# A two-helix minibinder against an SgcJ/EcaC family oxidoreductase

A lone tyrosine stood out on an otherwise low, alanine-rich surface of the target, an SgcJ/EcaC family oxidoreductase from Alphaproteobacteria. An 81-residue minibinder lay across this site, where a helix adjoined several strands. All structures and binding effects described here were model predictions, and experiments might show otherwise.

Target sequence: MSAQEDIAKANAEFGAAFAAGNAEGVANCYTENGWFMVPGAPTLKGREAITAGFQGLMDSGITAAALKTDELEDLGDTAIETGEYILYAGDDIADQGRFMVNWKNIYGKWYLHRDIINSTVAAAE

Starting binder sequence: MDLIDNFELMVEVLKELARSKNPSDRKLARRAIKRAKKAVPYAGIYYEGGEDAEEPRELAERRLRRAIRRLEELERELERQ

Co-folded model of the target and the binder:
């Protein structure tokens, strides 16, 4: 499988864990020392902090994430993905924006290593 | 990979989870299927602010209906367990 196909599958696994309400499962998609960077908040570093961050999102009513890959640059054991996301609260769109992810391949499996998102709701309106 | 591609791959992931011999996995699958059905990406296609749909509306709707039917089938399968 290509990095593009493998990372698409990893993104689908992320989405499935999110929809399951499985914050720890979502955080396990990141490397052990991964970062999740969101607007207006300190960087969440490591799986424990990332779990708490996604648990907070889920507790606030966010029930699913949809992802779109715009571009993937395969650099071997690392890759750079740019893409777009939608966050749902039930059947309503609660947020949407763009992301950039630095992926790492560790023993044949792709993990999110550095993940930054930027909401475009205000800009899109 | 567009939003419907992502949704279709997620359905495949959920299929494997729904058919797991581990009851905890099946419980997670039940929740995920219910939530995924509500978060239908065709609404996202038309709301996301993207300037173009990547495929004709009719084709997108057929793919999405198929994916939703697959989720409904999995949901029925889980209820029989």
């Amino acid at each position: 499988m290509s990095a593009q196909e493998d990372i698409a599958k990893a993104n689908a696994e992320f989405g499935a864990a999110f929809a399951a309400g499985n914050a720890e499962g979502v955080a396990n998609c990141y490397t052990e020392n991964g970062w999740f960077m969101v607007p207006g908040a300190p960087t969440l570093k490591g799986r424990e902090a990332i779990t708490a961050g996604f648990q907070g999102l889920m507790d606030s009513g966010i029930t699913a994430a949809a992802l779109k890959t715009d571009e993937l640059e395969d650099l071997g054991d690392t890759a750079i993905e740019t893409g777009e996301y939608i966050l749902y609260a039930g059947d309503d769109i609660a947020d949407q924006g763009r992301f950039m992810v630095n992926w790492k391949n560790i023993y044949g499996k792709w993990y999110l290593h550095r993940d930054i998102i930027n909401s475009t709701v205000a800009a899109a309106e | 990979m567009d939003l419907i591609d992502n949704f279709e791959l997620m359905v495949e992931v959920l299929k494997e989870l729904a058919r797991s011999k581990n009851p905890s996995d099946r419980k997670l699958a039940r929740r995920a299927i219910k939530r995924a059905k509500k978060a239908v990406p065709y609404a996202g296609i038309y709301y996301e602010g993207g300037e173009d749909a990547e495929e004709p509306r009719e084709l997108a709707e057929r793919r999405l209906r198929r994916a939703i039917r697959r989720l409904e089938e999995l949901e029925r399968e889980l209820e029989r367990q």

The binder's first helix met the target helix from Ala8 to Ala16 and the strand around Leu67. Its second helix reached from target Ala19 and Ala20 to the tyrosine, Tyr88. Every substitution was made in the binder, and each design was compared with the parent sequence, the best found up to that point.

## The target helix and its flanking strands

The first design combined p.Met1Leu, p.Met10Phe and p.Ala32Phe. Met1 had touched target Ala8 and shared a backbone hydrogen bond with Thr69, Met10 had covered target Gly15 and Ala16, and Ala32 had faced target Ala19 and Ala20. The substitutions were predicted to weaken binding greatly. No reliable complex emerged, perhaps because rigid rings fitted poorly against such small residues, although no single change could be blamed.

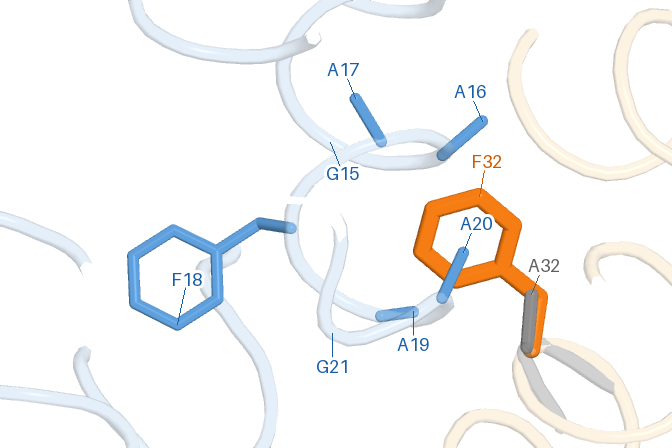
Binder p.Ala32Phe, laid onto the parent's pose near target Ala19 and Ala20, with the old side chain gray, the new one orange and target residues blue. Each close-up shows one of several predicted models, with close polar atoms joined by dashes; a bond that most other predictions lack is treated as absent in the text.

Next came p.Ala39Phe, p.Ala43Phe and p.Glu48Asn. Ala39 had rested on target Tyr88, Ala43 had grazed target Ile93, and Glu48 had sat near the like-charged target Glu84. Introduced into this binder, they severely impaired predicted binding. The binder could not be placed with confidence, and any relief from removing the charge may have been outweighed by the added bulk.

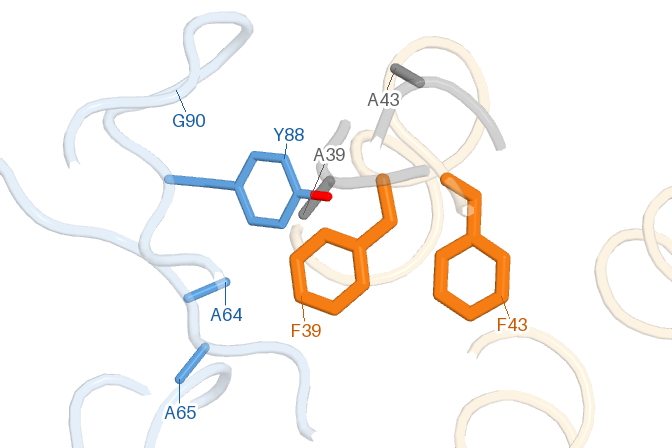
Binder p.Ala39Phe and p.Ala43Phe, with target Ala64, Ala65, Tyr88 and Gly90.

Along the second helix, p.Leu28Ile, p.Arg35Lys and p.Lys38Glu replaced residues that had touched, respectively, target Ala20, Ala19 with Thr63, and Gly90 with Asp91. Predicted binding afterwards was sharply reduced. The pose became uncertain, and one plausible cause was repulsion between the new glutamate and target Asp91.

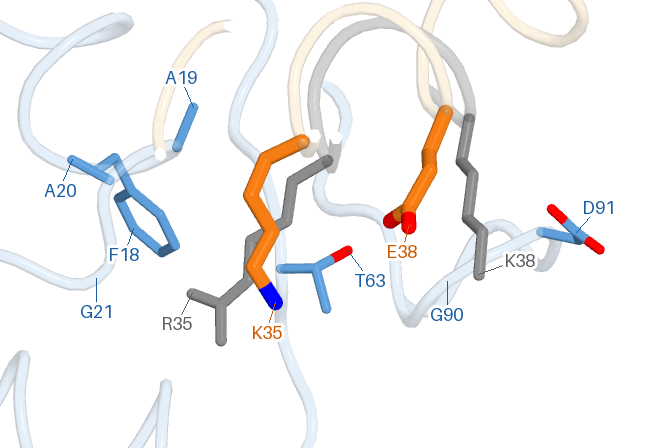
Binder p.Arg35Lys and p.Lys38Glu, with target Ala19, Thr63, Gly90 and Asp91.

Another design carried p.Leu14Tyr, p.Ala32Glu and p.Tyr47Phe. Leu14 had lain against target Ala16 and Ala32 against target Ala19 and Ala20, while Tyr47 had made no lasting contact. Against the parent sequence, it ranked far lower for predicted binding. No dependable pose was found. A carboxylate pressed against methyl groups would lose water without gaining a partner, and the tyrosine may also have been too large.

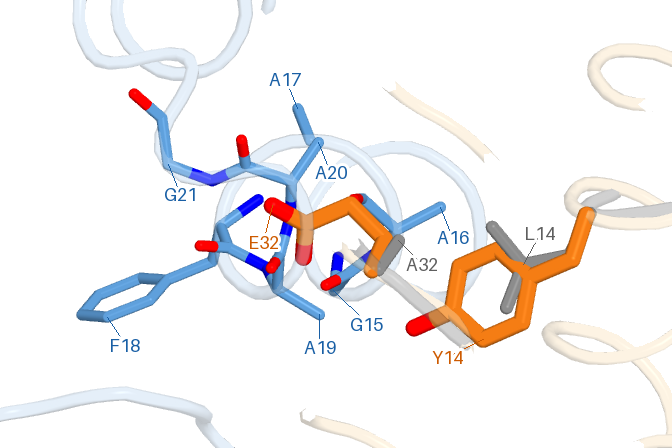
Binder p.Ala32Glu and p.Leu14Tyr, laid onto the parent's pose beside target Ala16, Ala19 and Ala20.

## The strand edge and the binder's loop

Asn6, which had hydrogen-bonded to the backbone of target Leu67, was changed by p.Asn6Phe. With it came p.Leu28Ile, facing target Ala20, and p.Tyr47Gln, which replaced a residue with no steady contact. What they produced in the model was essentially unaltered binding. Phe6 spread over target Asn11, Ala12 and Ala65 to Leu67, and binder Phe7 reached target Ala66. However, Ile28 only brushed the target, and binder Lys38 left target Asp91. New nonpolar packing may have offset these losses and the missing hydrogen bond. The parent sequence was retained.

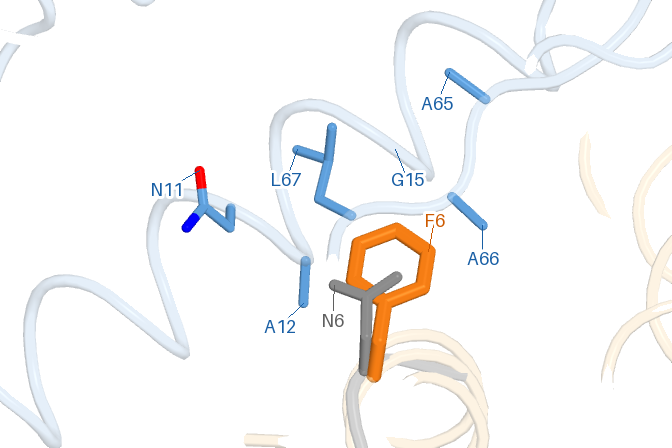
Binder p.Asn6Phe, with target Asn11, Ala12, Ala65, Ala66 and Leu67.

The single substitution p.Gly49Lys altered a loop residue that had no regular contact with the target. It was predicted to weaken binding. Lys49 stayed clear too, while binder Tyr42 gained target Tyr88, Lys38 lost target Asp91, and Glu48 moved away from target Glu84. These shifts gave no clear explanation, though the loop may have needed glycine's backbone freedom.

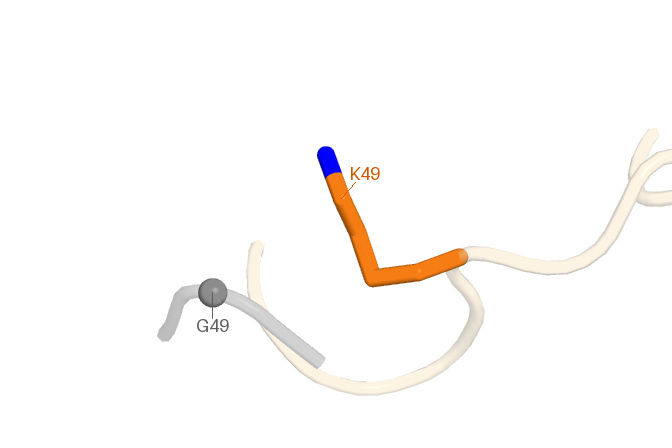
Binder p.Gly49Lys, with the old binder laid onto the new pose and no target residue near enough to draw.

Also in the loop, p.Glu54Ile replaced a glutamate that had no steady partner on the target. Introducing it strongly impaired computed binding. Ile54 found no partner either, and the only other change was the separation of binder Glu48 from target Glu84. The contacts did not account for the result.

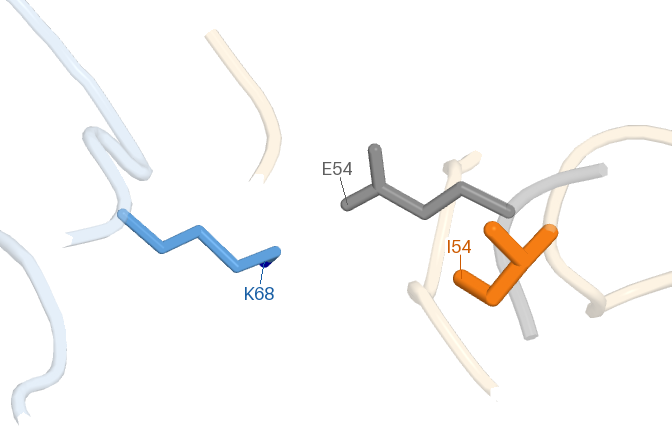
Binder p.Glu54Ile, with target Lys68.

## The surfaces around target Tyr88 and Ala16

One design joined p.Leu3Met, p.Ala39Trp and p.Ala43Gly. Leu3 had run along target Ala66, Leu67 and Lys68, Ala39 had met target Tyr88, and Ala43 had skimmed target Ile93. Modelled binding after these substitutions was much reduced. No convincing complex formed. Tryptophan may have crowded the tyrosine, and glycine tends to loosen a helix.

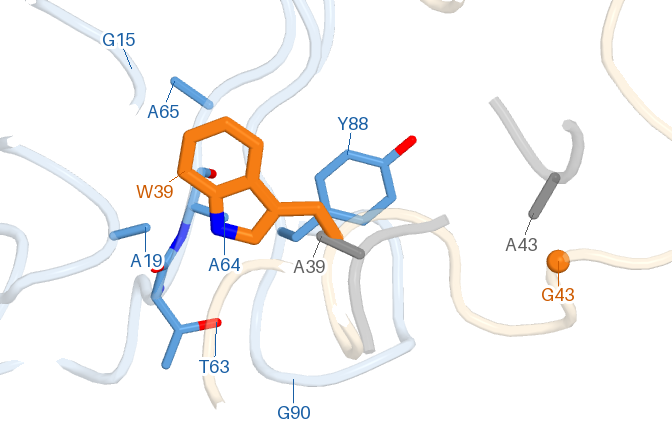
Binder p.Ala39Trp and p.Ala43Gly, laid onto the parent's pose near target Thr63, Ala64 and Tyr88.

The substitutions p.Leu9Met, p.Val13Ile and p.Ala39Met followed. Leu9 had touched target Ala8, Val13 had spanned target Ala12, Glu13 and Ala16, and Ala39 had contacted target Tyr88. Measured against the parent sequence in the model, the variant ranked lower for binding. Met9 added target Lys9 and Ala12, and Met39 added target Ala64 and Ala66. Yet Ile13 lost target Ala16, and binder Asn6 lost its hydrogen bond to target Leu67. The larger side chains may have nudged the binder out of its close fit.

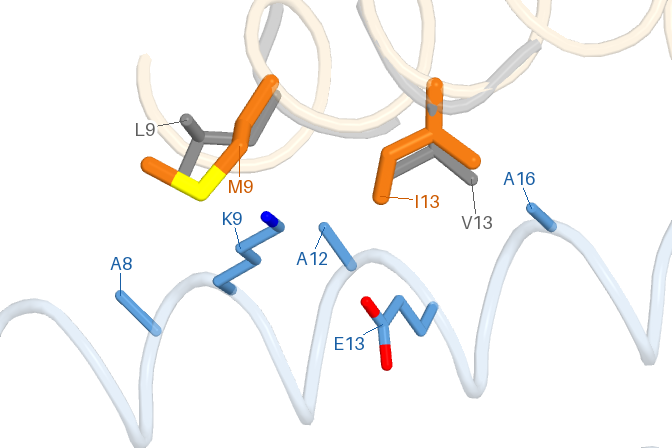
Binder p.Val13Ile and p.Leu9Met, with target Ala8, Lys9, Ala12, Glu13 and Ala16.

On its own, p.Leu14Asp changed the leucine that had lain against target Ala16. What it produced was far weaker predicted binding. The binder no longer had a well-defined position on the target. Aspartate probably suited this nonpolar spot poorly, and it may also have disturbed the binder's own packing.

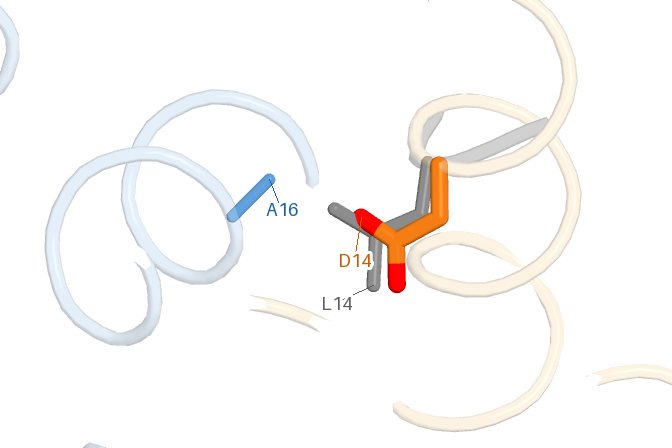
Binder p.Leu14Asp, laid onto the parent's pose next to target Ala16.

A further design held p.Leu9Ile, p.Leu14Met and p.Ala39Phe, at positions that had touched target Ala8, Ala16 and Tyr88, respectively. Together they were predicted to weaken binding greatly. Ile9 moved to target Ala12, Met14 kept target Ala16, Phe39 met target Ala64 as well as Tyr88, and binder Glu16 formed a salt bridge with target Lys9. Binder Arg35 and Lys38, however, lost target Thr63 and Asp91, suggesting that the ring may have propped the second helix away.

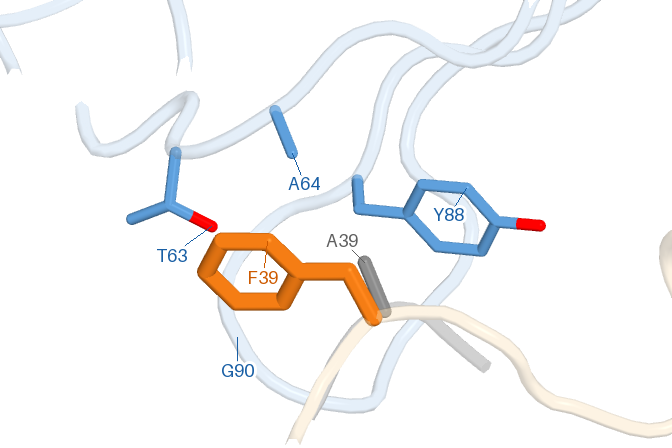
Binder p.Ala39Phe, with target Thr63, Ala64, Tyr88 and Gly90.

Then p.Leu14Met was combined with p.Ala32Met and p.Glu48Thr. The original residues had faced target Ala16, Ala19 with Ala20, and the acidic Glu84, respectively. In this binder, the combination badly impaired predicted binding. No pose could be trusted, possibly because even a flexible side chain was too long for position 32.

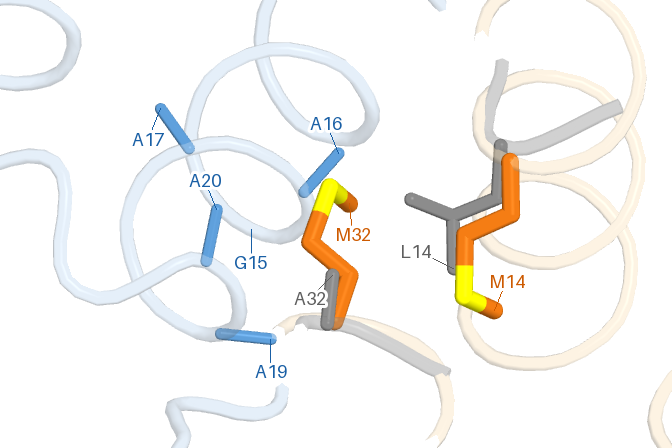
Binder p.Ala32Met and p.Leu14Met, laid onto the parent's pose beside target Ala16, Ala19 and Ala20.

The substitutions p.Leu3Gly, p.Leu9Ile and p.Tyr47Leu replaced a leucine on target Ala66 to Lys68, a leucine on target Ala8, and a tyrosine without steady contact. Computed binding afterwards was steeply reduced. The arrangement of the complex was unresolved. Glycine left no side chain to cover the strand, a likely but unisolated contributor.

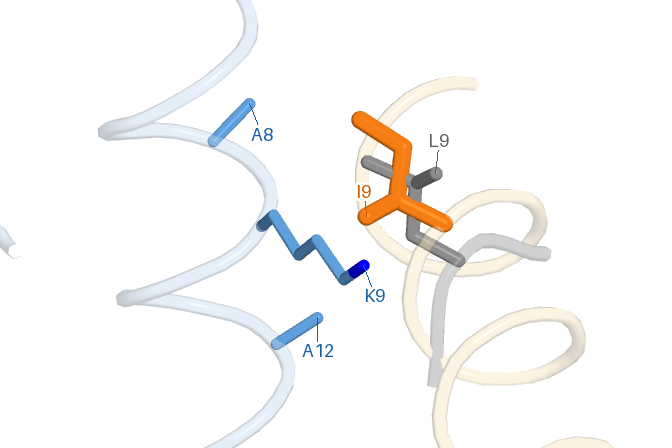
Binder p.Leu9Ile, with target Ala8, Lys9 and Ala12.

## Along the target helix to Asn22

In the next design, p.Val13Ile accompanied p.Leu28Phe and p.Lys38Val. Val13 had met target Ala12, Glu13 and Ala16, Leu28 target Ala20, and Lys38 target Gly90 and Asp91. Beside the parent sequence, the variant ranked much lower for predicted binding. It yielded no credible pose. Extra bulk against the target helix, or the loss of lysine's reach and charge, could have been responsible.

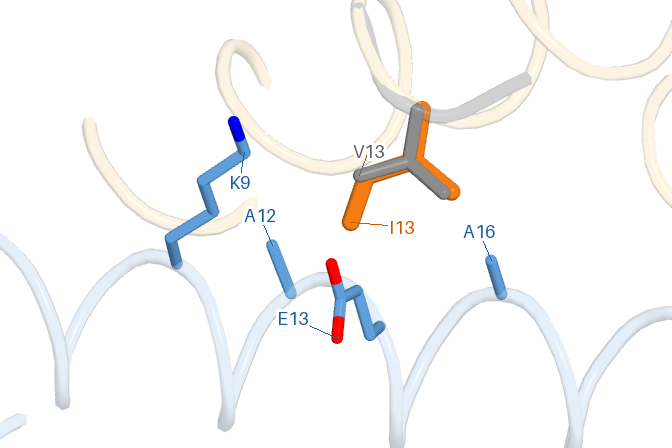
Binder p.Val13Ile, laid onto the parent's pose near target Ala12, Glu13 and Ala16.

Another grouped p.Leu14Ile, p.Ala32Trp and p.Gly44Ala. Leu14 had contacted target Ala16, Ala32 target Ala19 and Ala20, and Gly44 had only just reached target Ile86. What these produced was much weaker modelled binding. The binder's placement was again uncertain, as it had been with every other enlargement of Ala32, which made tryptophan the leading suspect.

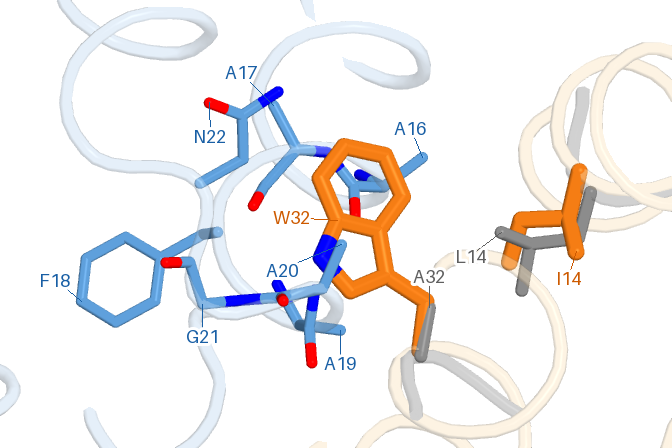
Binder p.Ala32Trp and p.Leu14Ile, laid onto the parent's pose beside target Ala16, Ala19 and Ala20.

The set p.Leu9Met, p.Arg31Val and p.Ala39Val came next. Leu9 had touched target Ala8, Arg31 had packed against target Ala20 and hydrogen-bonded to its backbone, and Ala39 had met target Tyr88. The set was predicted to weaken binding severely. No stable placement was identified. Valine could not supply arginine's hydrogen bond, and its branching may have been awkward beside the tyrosine.

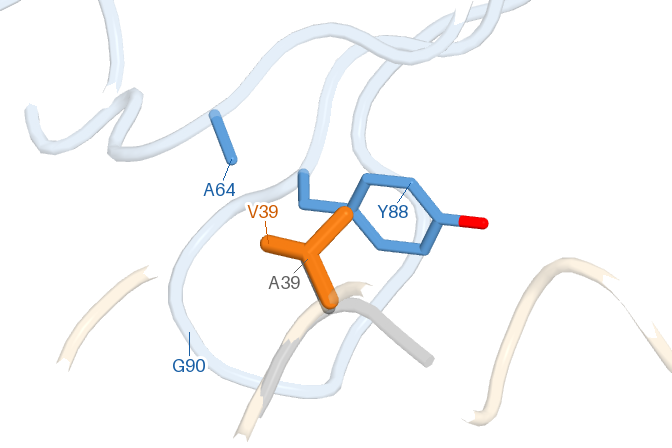
Binder p.Ala39Val, laid onto the parent's pose near target Ala64, Tyr88 and Gly90.

The substitutions p.Leu14Phe, p.Arg35His and p.Gly49Met altered a contact with target Ala16, a contact with target Ala19 and Thr63, and the loop glycine that had no steady partner. When introduced, they heavily impaired predicted binding. The complex was poorly defined. Either ring might have fitted badly, and replacing Gly49 had already been unfavorable on its own.

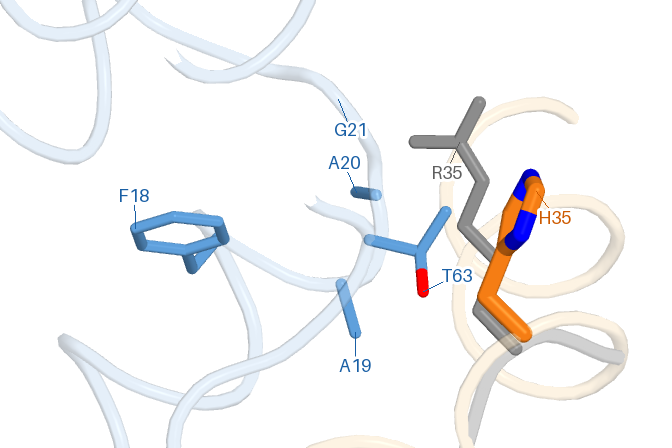
Binder p.Arg35His, laid onto the parent's pose near target Ala19, Ala20 and Thr63.

Tested alone, p.Leu14Ile exchanged the leucine against target Ala16 for its isomer. Predicted binding after this substitution was improved. Ile14 made only glancing contact with target Ala16, binder Glu16 formed a salt bridge with target Lys9, and Glu48 drew away from target Glu84. A side chain that stayed nonpolar but reached less far may have let the helices settle better. The earlier loss in the design containing Ile14 thus probably arose from Trp32 or Ala44. This design became the parent sequence.

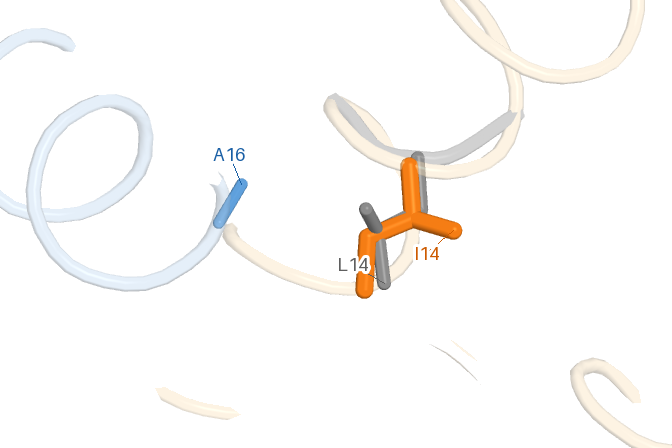
Binder p.Leu14Ile, with target Ala16.

To that parent were added p.Met1Gln, p.Leu28Asp and p.Arg35Asn. Met1 had contacted target Ala8 and Thr69, Leu28 now lay against target Ala20 and Asn22, and Arg35 against target Ala19 and Thr63. Compared with the parent sequence, the variant ranked higher for predicted binding. Gln1 kept the packing and the backbone hydrogen bond, which required no particular side chain. Asp28 hydrogen-bonded to target Asn22 and Asn35 to the backbone of target Ala19, while binder Arg31 lost its bond to target Ala20. Short polar side chains probably suited the end of the target helix, where backbone carbonyls lack their usual helical partners. No substitution could be credited individually, and all three were kept.

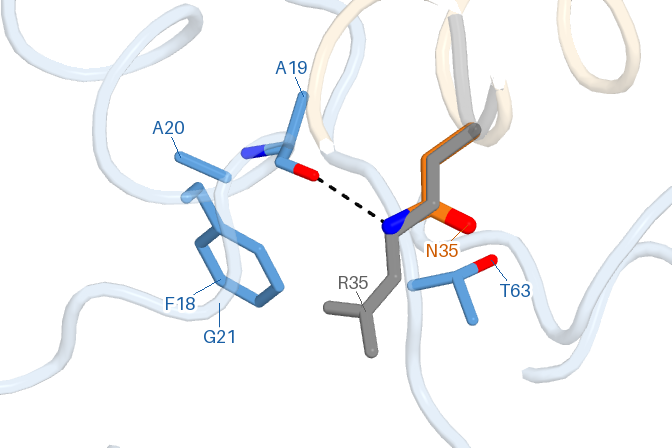
Binder p.Arg35Asn, with target Phe18, Ala19, Ala20, Gly21 and Thr63.

## The interface as a whole

The best design carried p.Met1Gln, p.Leu14Ile, p.Leu28Asp and p.Arg35Asn. Its interface was modelled with confidence, and its predicted binding exceeded that of the starting binder.

Final binder sequence: QDLIDNFELMVEVIKELARSKNPSDRKDARRAIKNAKKAVPYAGIYYEGGEDAEEPRELAERRLRRAIRRLEELERELERQ

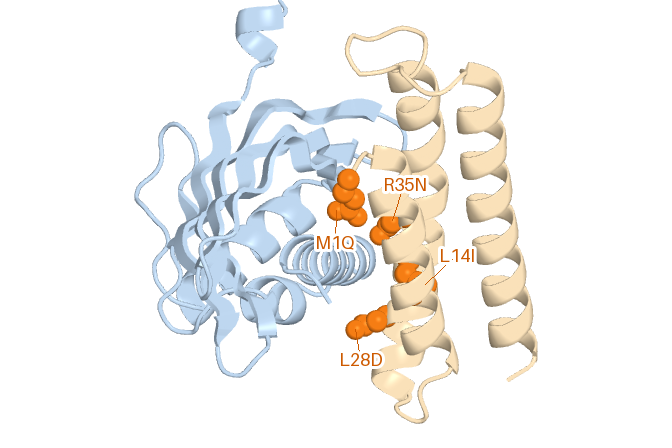
The final complex, with the target pale blue, the binder pale orange and the side chains that differ from the start as orange spheres.

The predictions favored a close fit to a shallow surface. Binder Leu3 and Asn6 covered the target strand around Leu67, and the backbone of residue 1 paired with target Thr69. The moderately sized nonpolar side chains of binder Leu9, Met10 and Val13 lay along the target helix. At binder position 14, isoleucine was preferred to leucine, and aspartate was strongly disfavored.

On the second helix, the predictions favored alanine at position 32, against target Ala19 and Ala20, and at position 39, against target Tyr88, which binder Tyr42 also touched. Short hydrogen-bonding residues suited binder positions 28 and 35, with Arg31 reaching target Ala20 and Gly21 and Lys38 lying beside target Asp91.

Every design that enlarged binder Ala32 or Ala39, or replaced Lys38, fared worse, although each carried other changes too. Single substitutions at binder Gly49 and Glu54 were also unfavorable, despite the lack of steady contacts there. Overall, the models favored leaving that loop intact, avoiding bulk opposite the target's alanines and tyrosine, and placing polar groups where the end of the target helix offered them partners.